Nanobody mutations against a Bacillota SCP2 domain-containing protein

The starting design was a nanobody modelled with its CDR3, CDR2 and framework face against a hydrophobic helix of the target, an SCP2 domain-containing protein from Bacillota. All structures and outcomes here are computed predictions, and real binding may differ.

Target: MTKESIPSAENFFQEYWKDAKTKEDGLAEELCGTLQFDFRPSEDGVFVIRVENGKLLPLERTAVPNPTMSIRVGFPDFYKVKIGEEKFWKLLLFRKVKISGDKSFTKNFAAAGIN

Starting nanobody: QVQLQESGGGLVQAGGSLRLSCAASERITSNYVIGWFRQGPGKEREFAAAIRMRNGKLYYADSVKGRFTISRDNDKNTVYLQMNSLKPDDTAVYYCAAIKLYNKDGVKPSDVEEYWGQGTQVTVSS

Structure prediction before any mutation:
Amino acid sequence: MTKESIPSAENFFQEYWKDAKTKEDGLAEELCGTLQFDFRPSEDGVFVIRVENGKLLPLERTAVPNPTMSIRVGFPDFYKVKIGEEKFWKLLLFRKVKISGDKSFTKNFAAAGIN
Amino acid sequence: QVQLQESGGGLVQAGGSLRLSCAASERITSNYVIGWFRQGPGKEREFAAAIRMRNGKLYYADSVKGRFTISRDNDKNTVYLQMNSLKPDDTAVYYCAAIKLYNKDGVKPSDVEEYWGQGTQVTVSS
């Protein structure tokens, strides 16, 4: 059985955002902030999920100067974690991922069922 | 919130040995990964060694494998890094870190939390 290739970051995030949008009612009404996924220097680039007053705005491709939370990682490693083929703590241990900003910000998404 | 304190750093000649200690402020339970990291002059902080407390599995960077040994003393709530055959390139500030896993596998960012010590200097003279 041949392992399928990793989807493009663009396709992954378009589907991720669509799913998250269906669950936005679970976000706190006052929630505002930016969750940045930074795959640079790879061509996968940057994806930013912006929330204003508990509503998801359209997916953005431009890095923001001071995101509420930023995750810097290679997209292949990120994807492996998402599909359960790798553990996030190992990426931290081996210094393959860097998180900056408010590390608790993603808990707001998790509370709404957005994983 | 666990607090970590490193000790045992110092000046040593090449070929020598040092043992670093990392004492935790609370019991190191099975849901931790405890690790040693180092930052040499002008370099980024890099992984050196770690122990997964749940199963005792050991992890080593290739640059220290065979020379460094990580171990634990549960009675003293302490993790050790035995460093043998030291080289000038091992000169760095050594940091202890605890990765707490809120579920058994720590699969996603919300499952983990990192706690860091202040670091201890190791200097290896040629």

Numbering is sequential along each chain. The binder's Val33, Arg52, Tyr59 and Leu101 surrounded target Trp89, while its Phe37, Phe47, Ala50 and Ile99 covered target Leu93. CDR3 residues 105 to 107 hydrogen-bonded to target Phe88 and Trp89, and binder Glu44 and Glu114 formed salt bridges with target Lys98 and Arg95, respectively. Each round was compared with the parent sequence, the best design up to that point.

Round 1. K104E+V107R+P109A changed CDR3, where Lys104 had no steady contact, Val107 bonded backbone to backbone with target Phe88, and Pro109 lay against that residue. The variant was predicted to grip the target more firmly and became the parent sequence. Arg107 and Ala109 kept those contacts, and Glu104 stayed free. Binder Lys108 gained a hydrogen bond to target Asn115, and Ser110 reached target Lys107. Removing the proline may have let the loop settle, though no mutation was tested alone.

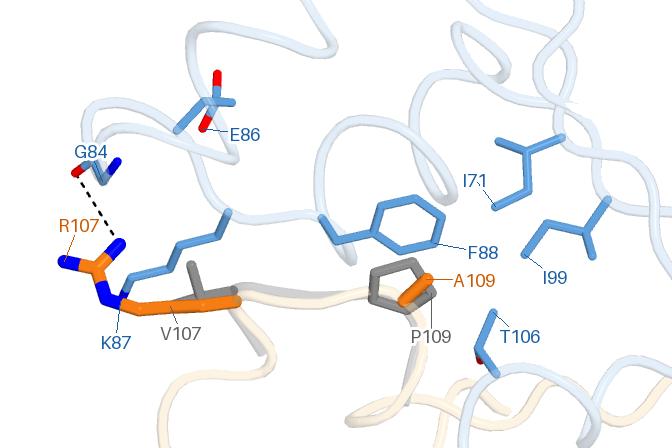
V107R+P109A near target Lys87, Phe88 and Thr106, with old side chains gray, new ones orange and target residues blue. In every panel, a dashed line is a polar contact in that particular model; only those that persist from model to model count as bonds in the text.

Round 2. V33I+R52K+D105W+E113S replaced Val33 (CDR1) and Arg52 (CDR2), which touched target Trp89, Asp105, which had a backbone hydrogen bond to it, and Glu113, which paired with target Lys107. The variant probably bound worse, according to the prediction. Ile33 and Lys52 still met Trp89, but Trp105 only grazed the target and Ser113 lost contact. Losing the hydrogen bond and salt bridge was a plausible cause.

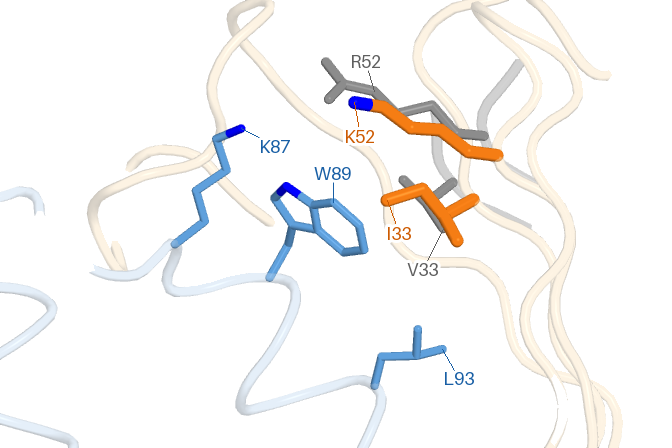
V33I+R52K beside target Lys87, Trp89 and Leu93.

Round 3. R52M+K108W altered Arg52, against target Trp89, and Lys108, bonded to target Asn115. With these mutations, the target was expected to be held about as tightly, so the parent sequence stayed. Trp108 nestled among target Leu35, Thr106, Phe109, Ala110 and Asn115. However, Met52 scarcely reached Trp89, and binder residues 105 and 106 lost their backbone bonds, perhaps cancelling the new burial.

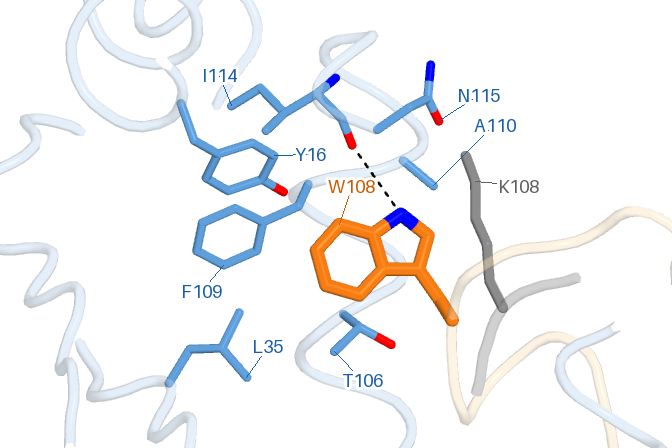
K108W near target Leu35, Phe109 and Asn115, with the old binder laid onto the new pose.

Round 4. G106P+R107Y replaced the CDR3 residues that bonded to the target's main chain, Gly106 at Phe88 and Trp89 and Arg107 at Phe88. The resulting binder had a weaker predicted grip. Pro106 rested on target Trp89 and Tyr107 on target Val81, but the backbone bonds from residues 105 to 107 vanished. Proline has no amide hydrogen to donate and restricts the backbone, which may have disrupted the pairing.

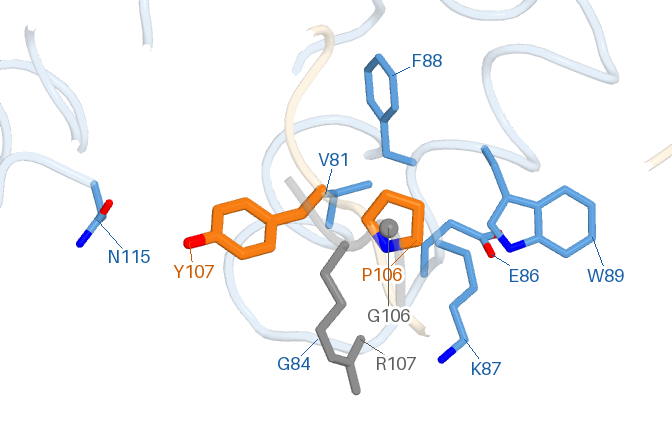
G106P+R107Y beside target Val81, Phe88 and Trp89.

Round 5. K108N+E113D shortened Lys108, bonded to target Asn115, and Glu113, paired with target Lys107. This variant was computed to bind better and became the parent sequence. Both new side chains touched the target only lightly, while binder Arg107 gained a hydrogen bond to the backbone of target Lys82. That bond may have helped, as might removing a positive charge near target lysines.

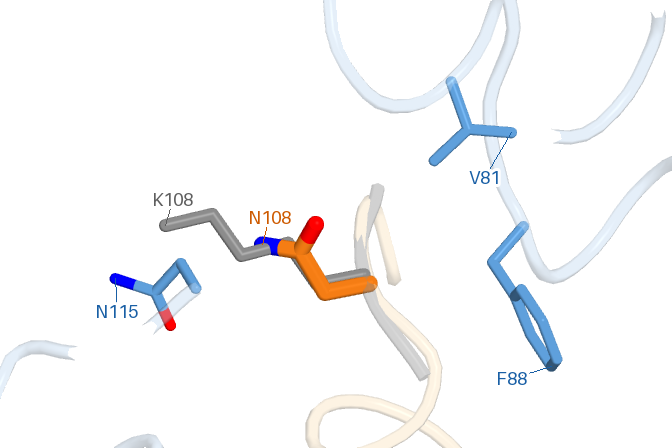
K108N beside target Val81, Phe88 and Asn115.

Round 6. D105I+A109F put hydrophobic groups in place of Asp105, with its backbone bond to target Trp89, and Ala109, against target Phe88. The modelled hold on the target weakened. Phe109 reached the target's Phe37 and Ile71, but Ile105 only brushed target Lys87, and binder residues 105 to 107 lost backbone bonds. The larger ring may have pushed the loop out of register.

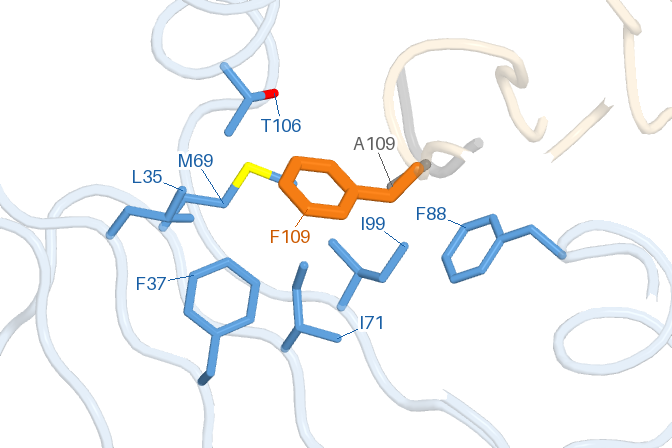
A109F among target Phe37, Ile71 and Phe88.

Round 7. Y59L+N108D+E114F changed Tyr59 in CDR2, against target Trp89, Asn108, lightly touching the target, and Glu114, paired with target Arg95. The predicted grip was far weaker. Leu59 still met Trp89, Asp108 formed a salt bridge with target Lys82, and Phe114 exchanged the Arg95 pairing for contact with target Leu92. Binder Lys57 came near the like-charged target Lys90, and backbone bonds from residues 105 to 107 were lost. The new contacts apparently could not compensate.

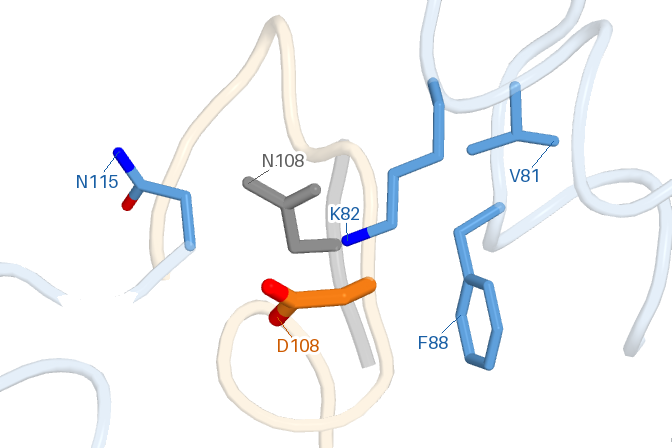
N108D near target Val81, Lys82 and Asn115.

Round 8. I28L+R107L+A109P changed Ile28 in CDR1, which had no steady contact, Arg107, which engaged target Lys82, Lys87 and Phe88, and Ala109, against Phe88. Predicted binding was about equal, and the parent sequence was kept. Leu28 stayed free, Leu107 leaned on target Val81, and Pro109 met the target's Met69, Phe88 and Ile99. Hydrophobic contact seemingly offset the loss of several CDR3 hydrogen bonds.

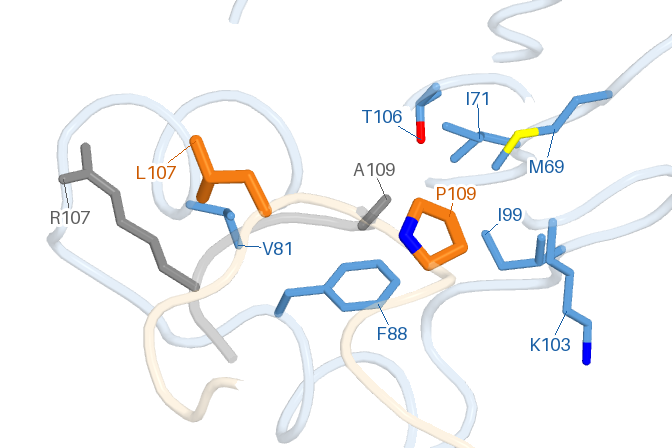
R107L+A109P near target Met69, Val81 and Phe88.

Round 9. V33I+R107S enlarged Val33, beside target Trp89, and shortened Arg107, which reached target Lys82, Lys87 and Phe88. The target was expected to be held more weakly. Ile33 kept its contact, whereas Ser107 merely skimmed the surface. Serine probably supplied neither arginine's reach nor leucine's packing, although a cost from V33I could not be excluded.

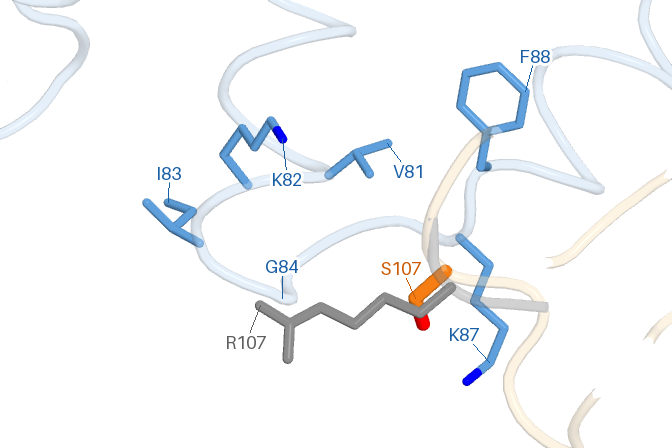
R107S beside target Val81, Lys82, Lys87 and Phe88.

Round 10. I99Y+R107Q+D113P replaced Ile99 at the start of CDR3, against target Leu93, along with the hydrogen-bonding Arg107 and Asp113, which grazed target Lys107. This yielded a binder with a far weaker predicted grip. It could not be placed reliably on the target, so no contacts explained the result. A buried hydroxyl or a proline-distorted loop were possibilities only.

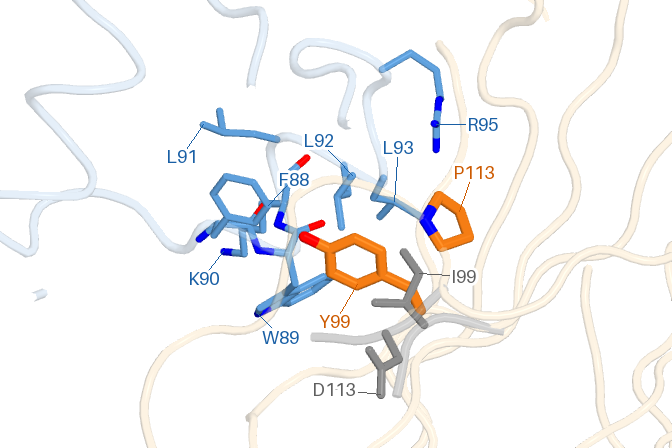
I99Y+D113P with target Trp89, Leu92, Leu93 and Arg95, the variant laid onto the earlier design's pose.

Round 11. R52H+I99F+N103G+E114L changed Arg52, against target Trp89, Ile99, against target Leu93, Asn103, without steady contact, and Glu114, paired with target Arg95. The variant was predicted to bind better and became the parent sequence. His52 stayed on Trp89, Phe99 covered both Leu92 and Leu93, and Gly103 and Leu114 made no lasting contact. Binder Tyr59 extended to target Lys90 and Leu93, and Arg45 gained a backbone bond to target Arg95. Fuller coverage of the helix may have outweighed the lost salt bridge.

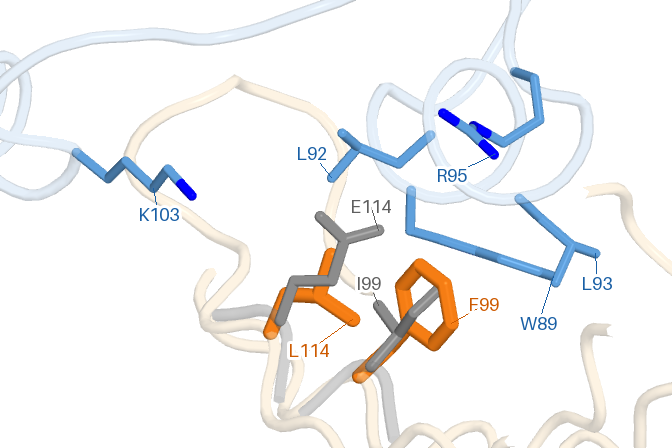
I99F+E114L beside target Leu92, Leu93 and Arg95.

Round 12. Y59R+G106V+A109L replaced Tyr59, spanning target Trp89, Lys90 and Leu93, the backbone-paired Gly106, and Ala109, against target Phe88. The computed hold was far weaker. Arg59 put a positive charge beside Lys90, and Val106 lost contact as the neighboring backbone bonds broke, although Leu109 reached target Ile71. Charge repulsion and a branched residue in place of glycine probably both hurt.

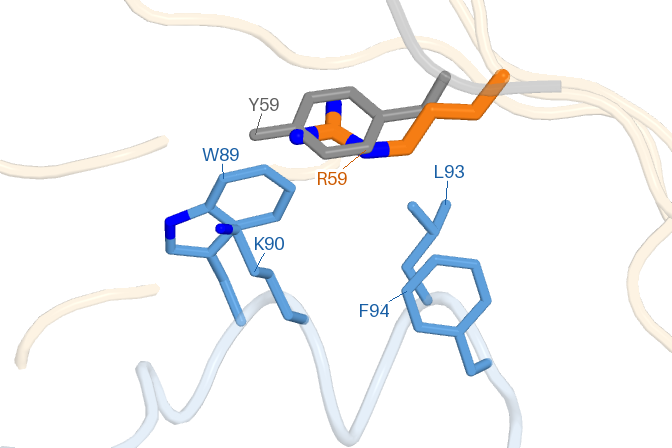
Y59R beside target Trp89, Lys90, Leu93 and Phe94.

Round 13. A50V+Y59Q+F99L+S110Y altered Ala50, Tyr59 and Phe99, all touching target Leu93, and Ser110, which lay against target Thr106 and Lys107 in another helix. The binder was predicted to grip far less firmly. No trustworthy pose emerged, leaving the cause unresolved, though much of the surface facing Leu93 had been reshaped at once.

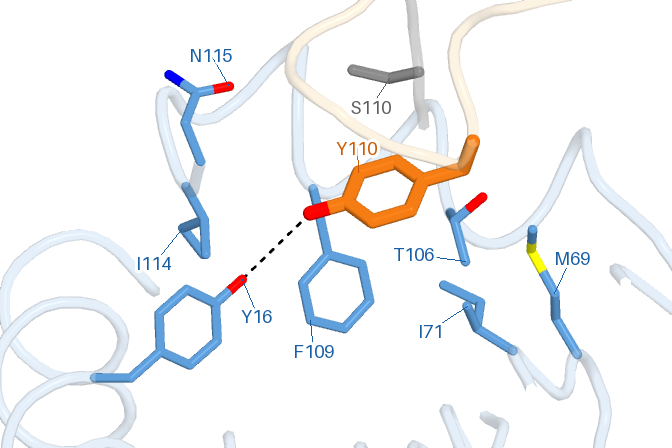
S110Y near target Tyr16, Thr106 and Phe109.

Round 14. V33I+Y59L+D105E+D113L changed Val33, Tyr59 and Asp105, all at target Trp89, and Asp113, which in this parent sequence formed a salt bridge with target Lys107. Predicted binding was far worse. Ile33 and Glu105 preserved their contacts, but Leu59 fell away and Leu113 touched Lys107 without a charge to pair. Binder Arg107 and Ser110 also lost hydrogen bonds. Losing the ring and the acid seemed the likeliest causes.

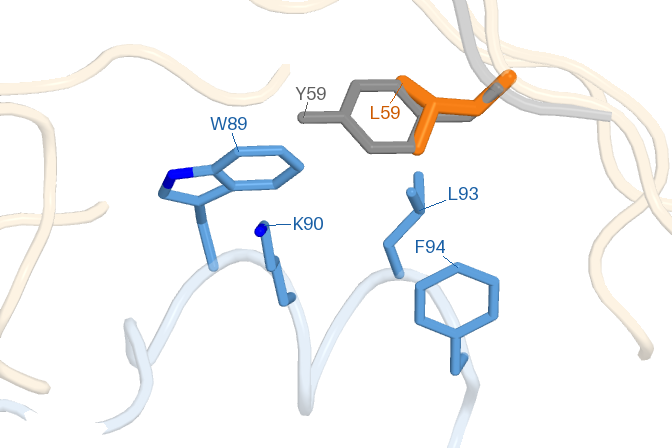
Y59L beside target Trp89, Lys90 and Leu93.

Round 15. Y102H+S110V+D113L changed the CDR3 residues around target Lys107: Tyr102 grazed it, Ser110 had a backbone bond to it, and Asp113 paired with its charge. The target was expected to be held far more weakly. His102 and Leu113 made no steady contact, and Val110 touched only target Thr106. This suggested that the lysine needed polar partners.

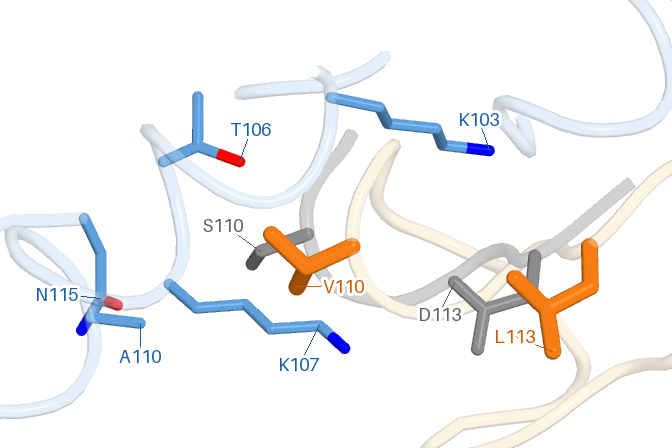
S110V+D113L near target Thr106, Lys107 and Ala110.

Round 16. G106N+R107G+S110G replaced Gly106 and Arg107, which together bonded to the backbone of target Val81, Lys82, Phe88 and Trp89, and Ser110, at target Thr106 and Lys107. The modelled grip was far weaker. Asn106 and Gly107 kept only glancing contact, Asp105 lost its bond to target Trp89, and Gly110 made a backbone bond to Thr106. The loop had lost anchors and probably became more flexible.

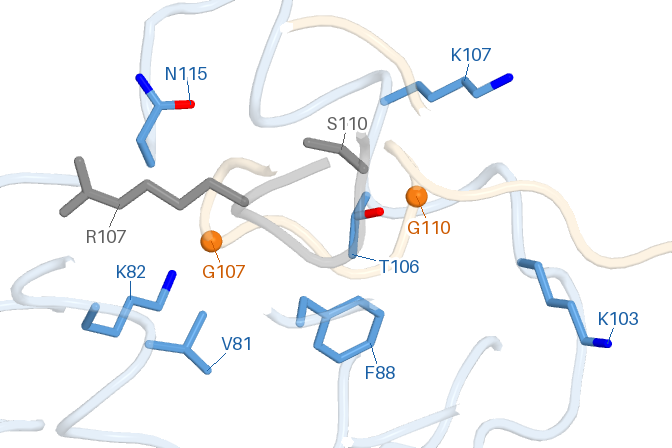
R107G+S110G near target Val81, Lys82, Thr106 and Lys107.

Round 17. F99W+G106M+S110T enlarged Phe99, on target Leu92 and Leu93, Gly106, paired with target Phe88 and Trp89, and Ser110, at target Thr106 and Lys107. The variant was predicted to bind far worse. Its position on the target was uncertain, so crowding at these close-fitting sites remained a guess.

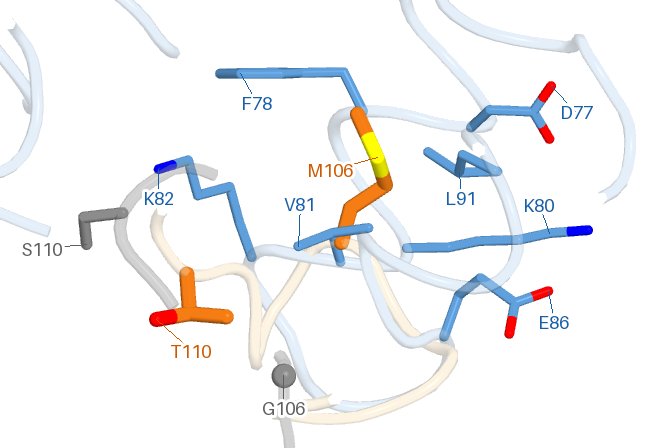
G106M+S110T with target Lys80, Val81 and Glu86, the variant laid onto the earlier design's pose.

Round 18. H52R+F99I+A109M restored the starting residues at His52, against target Trp89, and Phe99, against target Leu92 and Leu93, and lengthened Ala109, beside target Phe88. The predicted hold weakened. Arg52 still met Trp89, but Ile99 reached only Leu93. Met109 added target Met69, Ile71 and Thr106, while binder Arg107 lost its bonds to target Val81 and Lys82. Reduced helix coverage and a displaced loop could each have contributed.

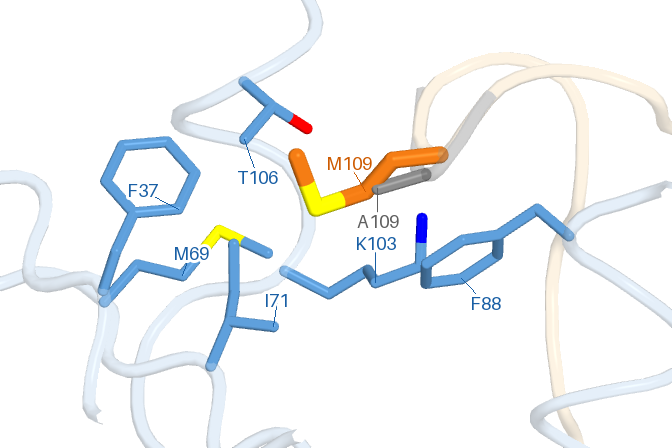
A109M among target Met69, Ile71, Phe88 and Thr106.

The best design came from round 11 and carried R52H+I99F+N103G+K104E+V107R+K108N+P109A+E113D+E114L. It was predicted to bind far better than the starting design, with a confidently modelled interface.

Final nanobody: QVQLQESGGGLVQAGGSLRLSCAASERITSNYVIGWFRQGPGKEREFAAAIHMRNGKLYYADSVKGRFTISRDNDKNTVYLQMNSLKPDDTAVYYCAAFKLYGEDGRNASDVDLYWGQGTQVTVSS

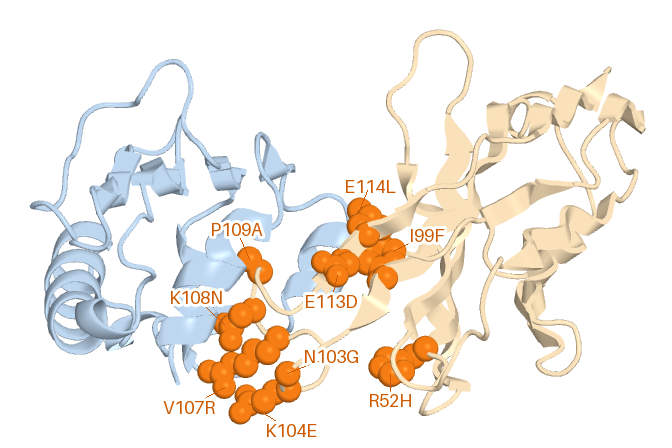
The final complex, with the target pale blue, the binder pale orange and side chains that differ from the start as orange spheres.

Overall, the predictions favored hydrophobic and aromatic cover over target Trp89, Leu92 and Leu93, supplied by binder Val33, Phe37, Phe47, Ala50, His52, Tyr59, Phe99 and Leu101. They also favored CDR3 backbone bonds to target Phe88 and Trp89, with glycine at 106 and arginine at 107 reaching the backbone of target Val81 and Lys82. Leucine at 107 was tolerated alongside Pro109. A compact residue suited position 109, while Ser110 and an acid at 113 suited target Lys107. The salt bridge from binder Glu44 to target Lys98 remained, whereas the one to target Arg95 appeared dispensable.

The predictions disfavored variants that replaced Tyr59 or Gly106, put a large side chain at 109, shrank 107 to serine or glycine, or removed the acid at 113. Added positive charge beside target Lys90 also looked unfavorable. Because mutations always came in groups, these preferences were inferred from combinations.